The target is an SCP2 domain-containing protein from Chloroflexota.

Target sequence: MPIYQSDSQLYASFQELFGIIERHDPKASDALLKASLAITFVCSAPAAAITINARKAPVQLLYGATNLQPTIEVGLTADTLHCLLLGEMRLSKAIGADLVTLKGPVWKTMSLADLFHYAQQFYPGVLQAHGLPTTCPGLSRE

Starting nanobody, numbered sequentially along the chain: QVQLVETGGGLVQPGGSLRLSCTASGFSVSTNNLTWYRQAPGKQRELVAVILVNRNQANYTDSVRGRFTISRDNTKNMVYLQMNSLKPEDTAVYYCNVVSTGSWGQGTQVTVSS

Predicted structure:
């Protein structure tokens, strides 16, 4: 069973997470802004698309259709994205396991490091508030 | 140059079926994640279906799941959306899209009406 029952549920969780991170550290997106990145996550369970547009300050979150050509496209399930945001799966491991496809300059995903660091700290609280699992289902410890 | 051309739209009665086609040029459908969107009058475009490169994972928004099927034909470089059991709320312009290009075609009109 997919963790997220609708794209709206995924979008609301992601929007709240990003808002918390930005309030906690207004410089959390500086690496993305310096790299002028736009990253789109294309999800398949549920069908969803999330774009982080850091080509201009302030960073914009866009959901669904955009006219923007992203620097990097990431294809994955929402369950995989969930596990990445919780820090229970590394991006490199997910790529190697064919859980993620990337188009674009993959080395620039290093600019997400601060956001992912904060995400693993704050996402469990966001998930709990939305009645969603706070761990990555199906993973063994270590 | 990347181009996407949608065809197959038309007027159909509730409960009917249509098959939308998307002809791709300038890239291969076999190596790209592929999406269908729709835009009803006065509304924003909404994602309808996705098919990922990895494992041909296909999925759908809740309102069309079980009625619509996305697929691709690598030999013809085409993407399809088979739409069955059509309802008036499916009336929209339908677009295929490859996210990495940021480009949209002109779409194809689907109208479901008695």
């Amino acid at each position: 069973m997919p963790i997220y029952q609708s794209d709206s549920q995924l979008y609301a969780s992601f929007q709240e997470l990003f808002g918390i991170i930005e309030r906690h550290d207004p410089k959390a997106s500086d690496a993305l802004l310096k790299a002028s990145l736009a990253i789109t996550f294309v999800c398949s369970a549920p069908a969803a698309a999330i774009t982080i547009n850091a080509r201009k300050a302030p960073v914009q979150l866009l959901y669904g259709a955009t006219n923007l050509q992203p620097t990097i496209e990431v294809g994955l399930t929402a369950d995989t994205l969930h596990c990445l945001l919780l820090g229970e799966m590394r991006l490199s491991k997910a790529i190697g396991a064919d859980l993620v496809t990337l188009k674009g300059p993959v080395w620039k995903t290093m600019s997400l490091a601060d956001l992912f660091h904060y995400a693993q700290q704050f996402y469990p609280g966001v998930l709990q508030a939305h009645g969603l699992p706070t761990t990555c289902p199906g993973l063994s410890r270590e | 140059q990347v181009q996407l051309v949608e065809t197959g739209g038309g007027l159909v009665q509730p409960g009917g079926s249509l098959r939308l086609s998307c002809t791709a040029s300038g890239f291969s459908v076999s190596t790209n994640n592929l999406t269908w969107y729709r835009q009803a009058p006065g509304k924003q475009r909404e994602l309808v279906a996705v098919i990922l490169v990895n494992r041909n994972q296909a999925n759908y928004t809740d309102s069309v799941r079980g009625r619509f099927t996305i697929s691709r034909d690598n030999t013809k470089n085409m993407v399809y959306l088979q739409m069955n059991s059509l309802k008036p709320e499916d009336t929209a312009v339908y677009y295929c899209n490859v996210v990495s290009t940021g480009s949209w075609g002109q779409g194809t009109q689907v109208t479901v009406s008695s």

The structures and binding outcomes described here all come from computation, and none has been measured.

What happens when the nanobody's CDR2 takes the replacement N59Y?

Prediction: This design is expected to be a weaker binder than the starting sequence, which remains the incumbent. N59 lies against the target's S44 and A45 and hydrogen-bonds to the S44 backbone. With tyrosine, the model finds no reliable way to dock the nanobody, perhaps because the ring is too large for a spot so near the target's main chain.

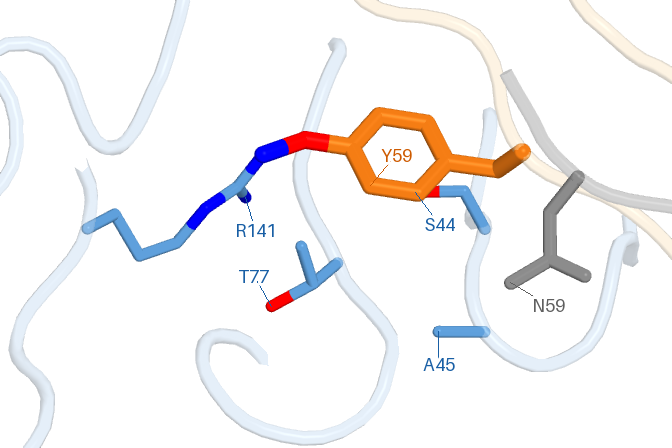
N59Y beside target S44 and A45, with the old side chain gray, the new one orange and target residues blue. Throughout, dashed lines are the polar contacts of just the one model drawn; some don't hold up in repeat predictions, and the text doesn't count them.

How does the nanobody fare with L52E in CDR2 and G102L in CDR3?

Prediction: It is expected to be a weaker binder, so the incumbent stays. L52 rests on the target's S44, G75 and L76, while G102 only grazes target residues N67 to Q69. The variant's placement is uncertain. Burying a charge where leucine sat could be costly, though either replacement may be responsible.

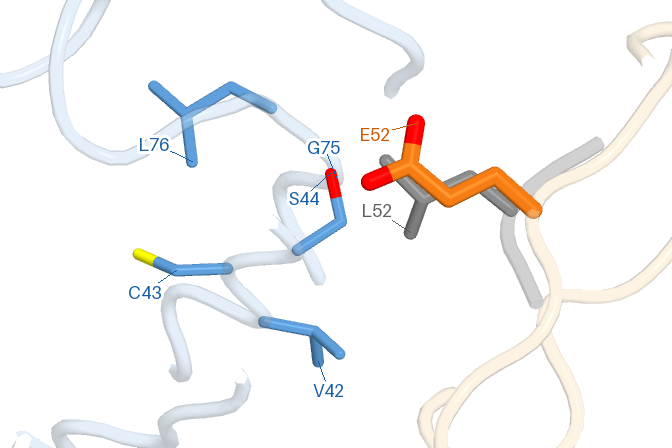
L52E laid onto the earlier pose, near target S44, G75 and L76.

What does V99P do in CDR3?

Prediction: A much stronger binder is expected, and this design becomes the incumbent. Valine touches the target's T40, V42, P70 and E73. Proline keeps only V42 and E73, while the nanobody's N32 settles against target K103. A smaller footprint does not explain such a gain, but proline restricts the backbone and may hold the loop in a shape suited to binding.

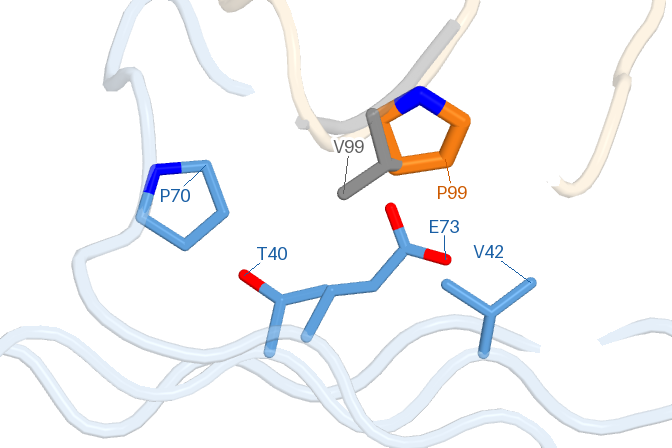
V99P with target T40, V42, P70 and E73.

With P99 carried forward, what comes of R55G in CDR2 and S100R in CDR3?

Prediction: The pair is expected to make a much weaker binder and is dropped. R55 forms a salt bridge with the target's D98 and a hydrogen bond to the A97 backbone, whereas glycine makes no lasting contact. R100 trades serine's backbone bond with target Q69 for a bond to the P70 backbone and reaches K103, which the nanobody's N32 no longer leans on. Losing R55's interactions is a plausible cost, but the two effects cannot be separated.

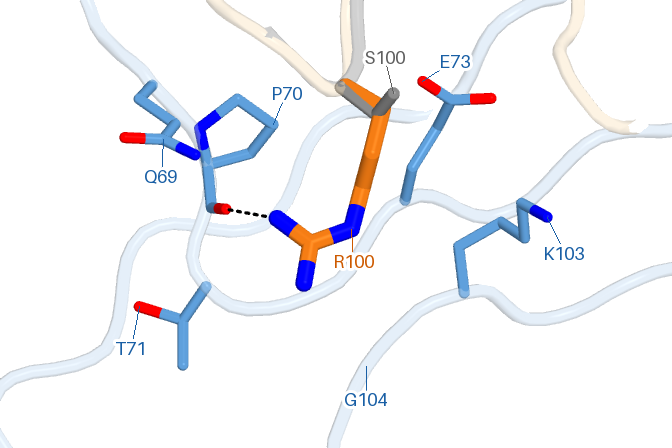
S100R with target Q69, P70, E73 and K103.

What about T31I in CDR1?

Prediction: The design is expected to be a weaker binder than the incumbent, which stays. T31 only brushes the target's K103, and I31 makes a backbone hydrogen bond to it, a bond that needs no particular side chain. Meanwhile the salt bridge between nanobody R55 and target D98 disappears, so a shift elsewhere may outweigh the local gain.

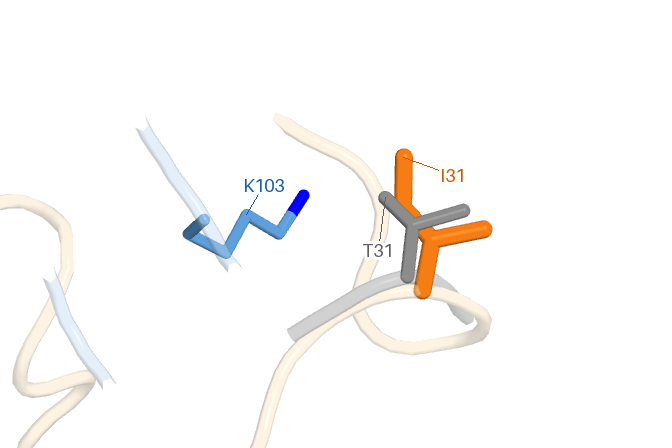
T31I beside target K103.

How does the interface respond to N33D, also in CDR1?

Prediction: Expect a much weaker binder, leaving the incumbent in place. N33 sits against the target's E73 and hydrogen-bonds to it, and the aspartate variant cannot be docked with confidence. Aspartate has nearly the same shape as asparagine, but it lacks the side-chain hydrogen-bond donor and would put a negative charge beside another, which is the likely problem.

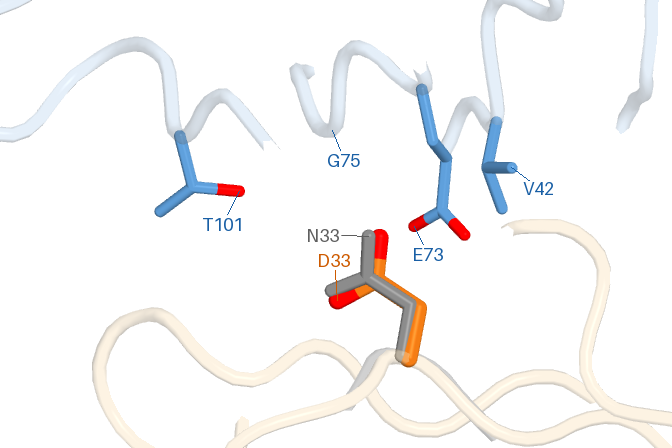
N33D laid onto the earlier pose, near target V42 and E73.

What follows from pairing R55K with G102L?

Prediction: This design is expected to be a much weaker binder and is set aside. Lysine keeps the positive charge and still touches the target's D98, but it makes neither the salt bridge nor the bond to the A97 backbone. L102 adds fuller contact with target N67, L68 and Q69. Arginine's geometry may matter beyond its charge, or the leucine may itself be unwelcome.

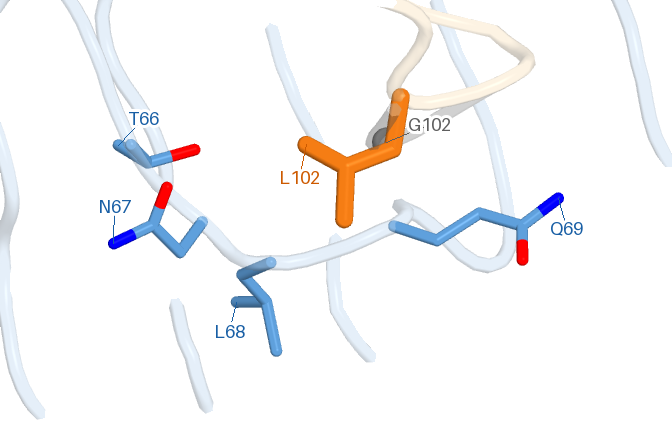
G102L with target N67, L68 and Q69.

Where do N32F and L52I take the nanobody?

Prediction: A much weaker binder is expected, and neither replacement is kept. In the incumbent, N32 leans on the target's K103 and L52 covers V42, S44, G75 and L76. The variant has no dependable docked position. Isoleucine is as hydrophobic as leucine but branches nearer the backbone, so shape could be the issue, as could the new ring at position 32.

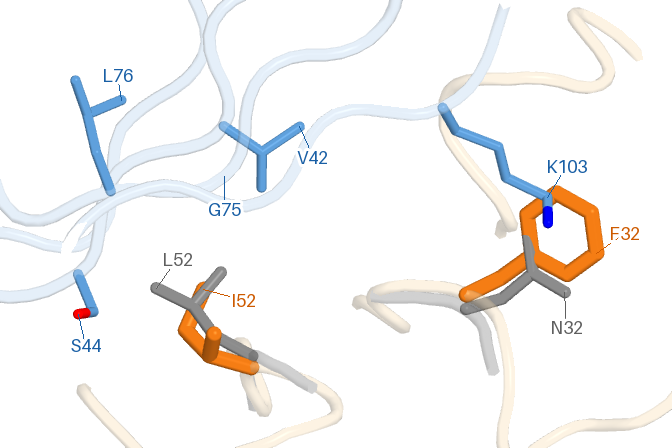
L52I and N32F laid onto the earlier pose, with target V42, S44, G75, L76 and K103.

What is the effect of N54V in CDR2 together with P99F?

Prediction: The result is expected to be a much weaker binder, and the incumbent holds. Valine touches the target's D98 and L99 but gives up asparagine's hydrogen bond to the D98 backbone. F99 leaves target V42 and spreads over Q69, P70, E73 and K103. That broader contact may fail to repay the loss of proline's rigidity, though N54V could share the blame.

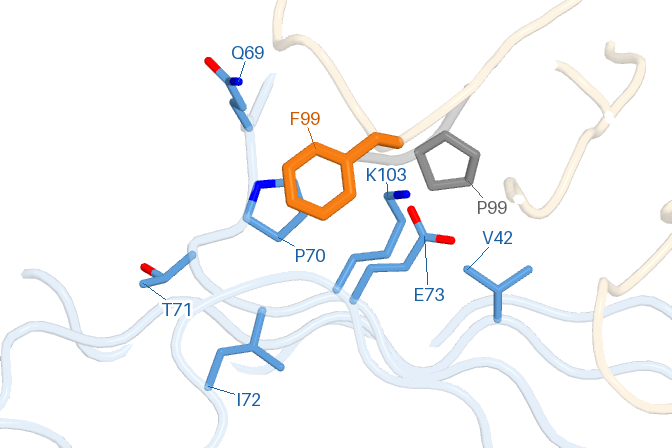
P99F with target V42, Q69, P70, E73 and K103.

How does L52I behave alongside T101N in CDR3?

Prediction: This combination is expected to be a much weaker binder and is discarded. The nanobody's T101 only skims target Q69, whereas L52 is well seated on V42, S44, G75 and L76. The model cannot settle on a binding mode. Both designs containing I52 behave this way, which casts suspicion on isoleucine without isolating it.

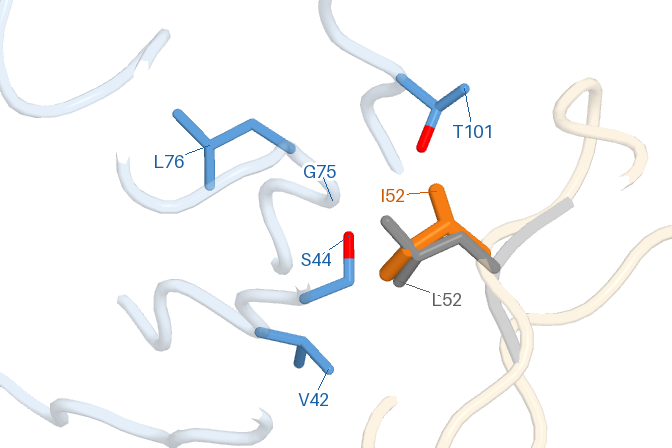
L52I with target V42, S44, G75 and L76.

What does N54K do on its own?

Prediction: It is expected to give a much weaker binder, so the incumbent is unchanged. Lysine lies against the target's D98 and T101 without asparagine's bond to the D98 backbone. Next door, the nanobody's R55 loses both its salt bridge to D98 and its bond to A97. Lysine seems to disturb its neighbour without supplying an equivalent interaction.

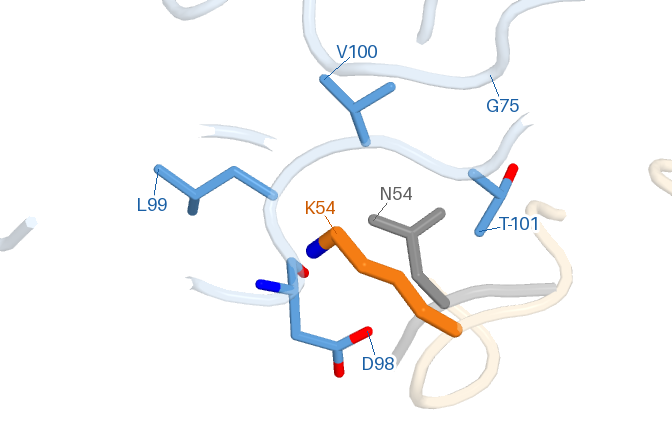
N54K with target D98 and T101.

And what of N54R combined with N59G?

Prediction: This design is expected to be a much stronger binder and takes over as the incumbent. R54 rests on the target's D98, without the old hydrogen bond, and R55 keeps its salt bridge. G59 has only faint contact with target S44, A45 and A47, but the nanobody's Y60 gains a backbone-to-backbone hydrogen bond with A47. Nanobody V50 shifts from target S44 to V42, and S100 loses its backbone bond to E73.

Removing the side chain at position 59 may let the main chains approach, which would fit the trouble with tyrosine there. Still, neither replacement is tested alone, so the credit belongs to the pair.

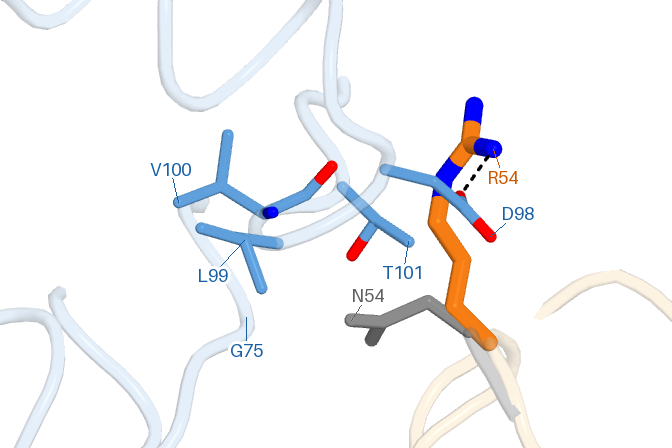
N54R with target D98 and T101.

With R54, G59 and P99 in place, what does G102S change?

Prediction: The design is expected to be about as strong a binder as the incumbent, which is retained. Glycine hardly meets the target's L68 and Q69, while serine touches Q69 and hydrogen-bonds to the T66 backbone. The new bond may simply substitute for one to water.

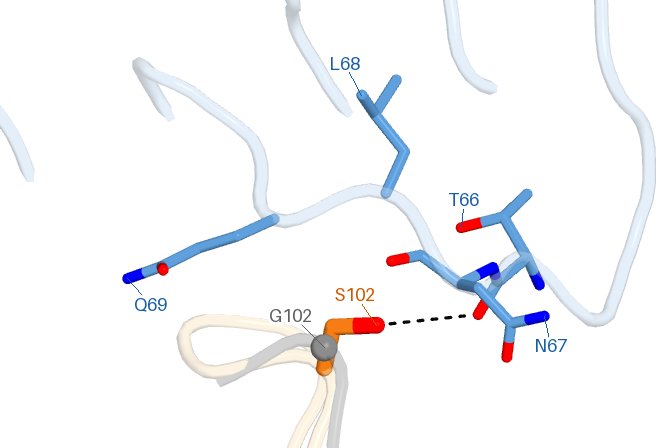
G102S with target T66, L68 and Q69.

How do N33T and T101L work out together?

Prediction: An equally strong binder is expected, more or less, and the incumbent stays. T33 preserves the hydrogen bond to the target's E73, L101 remains marginal to Q69, and the nanobody's S100 regains its backbone bond to E73. Set against N33D, this suggests that position 33 suits a neutral hydrogen-bond donor.

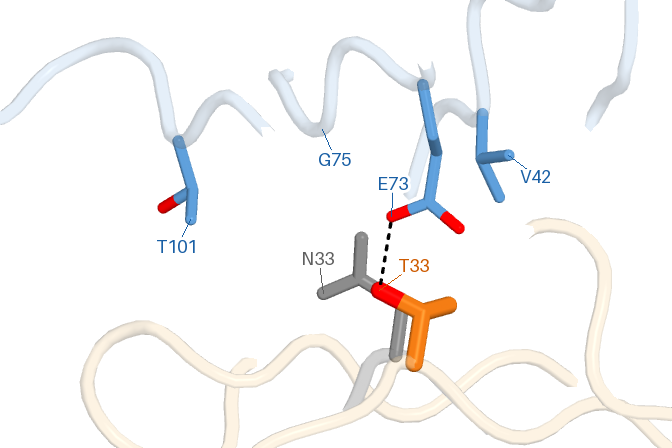
N33T with target V42 and E73.

What happens with the aromatic replacements L52W and G102F?

Prediction: They are expected to produce a much weaker binder and are not carried forward. The incumbent's L52 fits against target V42, S44, G75 and L76, and its G102 is barely involved with L68 and Q69. No trustworthy complex emerges for the variant, and either large ring could be obstructing the approach.

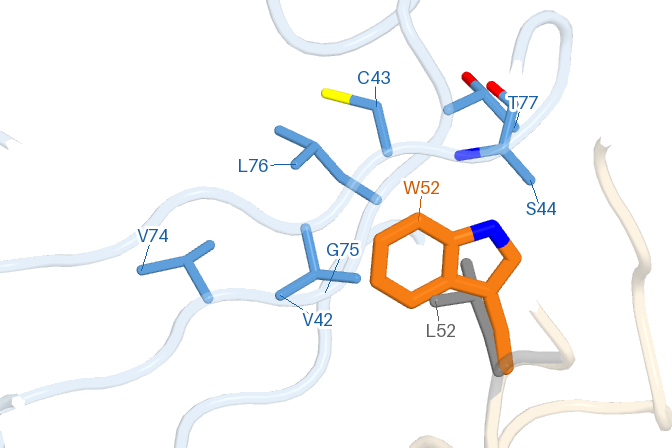
L52W laid onto the earlier pose, near target V42, S44, G75 and L76.

What does L52W do by itself?

Prediction: Alone, it is also expected to be a much weaker binder, so leucine stays. The docking is again unreliable, which shows that tryptophan is enough to cause the trouble. Together with the glutamate and isoleucine designs, this suggests that the target's patch around G75 wants leucine's size and shape as well as its hydrophobicity.

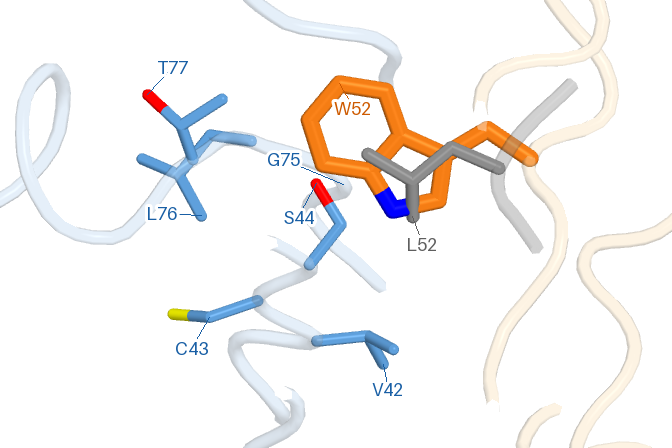
L52W with target V42, S44, G75 and L76.

How does R55G fare when paired with P99I?

Prediction: The design is expected to be a weaker binder, and the incumbent remains. Glycine forfeits the salt bridge to the target's D98. Isoleucine extends proline's contact with target V42 to T40, P70 and E73, much like the original valine, and the nanobody's W104 gains a hydrogen bond to N67. These additions apparently do not make up for losing the arginine, the proline or both.

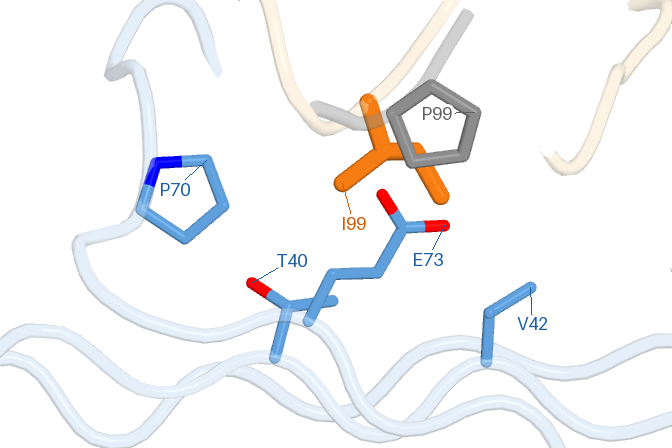
P99I with target T40, V42, P70 and E73.

What do N32Y and S100I bring?

Prediction: This design is expected to be a similarly strong binder and does not displace the incumbent. Y32 makes firmer contact with the target's K103. I100 keeps serine's contacts and adds target P70, I72 and a backbone bond to E73. However, the nanobody's R55 loses its salt bridge with D98, so gains and losses may cancel.

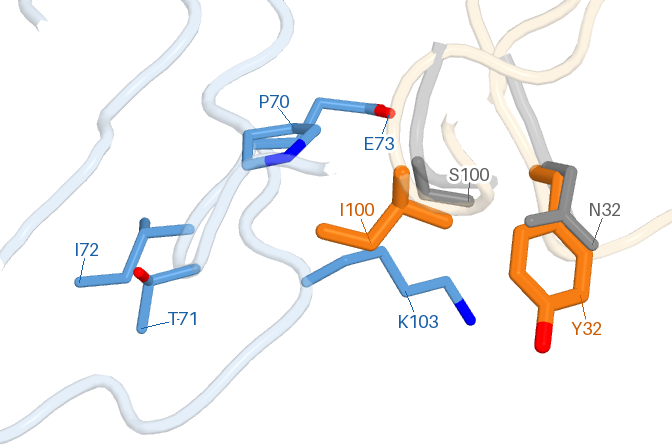
S100I and N32Y with target P70, I72, E73 and K103.

The best design overall carries N54R, N59G and P99 in place of V99. It has a confidently modelled interface and is expected to be a much stronger binder than the starting nanobody.

Final sequence: QVQLVETGGGLVQPGGSLRLSCTASGFSVSTNNLTWYRQAPGKQRELVAVILVRRNQAGYTDSVRGRFTISRDNTKNMVYLQMNSLKPEDTAVYYCNVPSTGSWGQGTQVTVSS

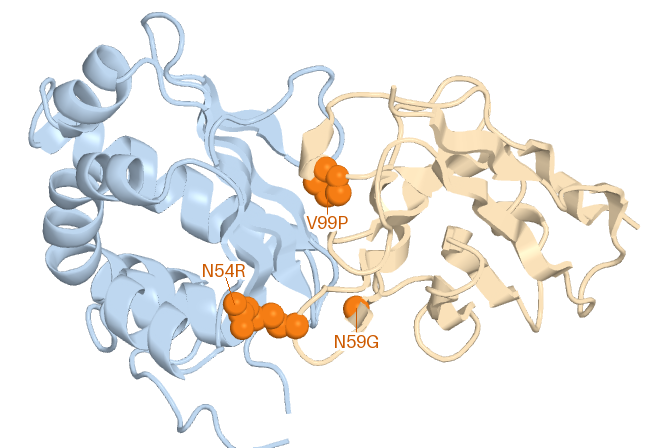
The final complex, with the target pale blue, the nanobody pale orange and the side chains that differ from the start as orange spheres.

For this target, the predictions favor leucine at nanobody position 52, against target V42, S44, G75 and L76, and a neutral hydrogen-bond donor at 33, facing E73. They favor proline at 99 beside target V42, and arginine at 55 to pair with D98, although position 55 is never changed alone. R54 and G59 are favored as a pair, with Y60 bonding to the backbone of target A47. The framework residues Y37, R45, L47 and W104, never varied, complete the interface against target A47, A48 and G64 to T66.

The predictions argue against aspartate at nanobody position 33, tryptophan at 52, tyrosine at 59, lysine at 54 and isoleucine at 31. Extra contact from positions 32, 100 and 102 brings no predicted benefit in the designs tried, so a close fit and a well-shaped backbone appear to matter more than touching more of the target.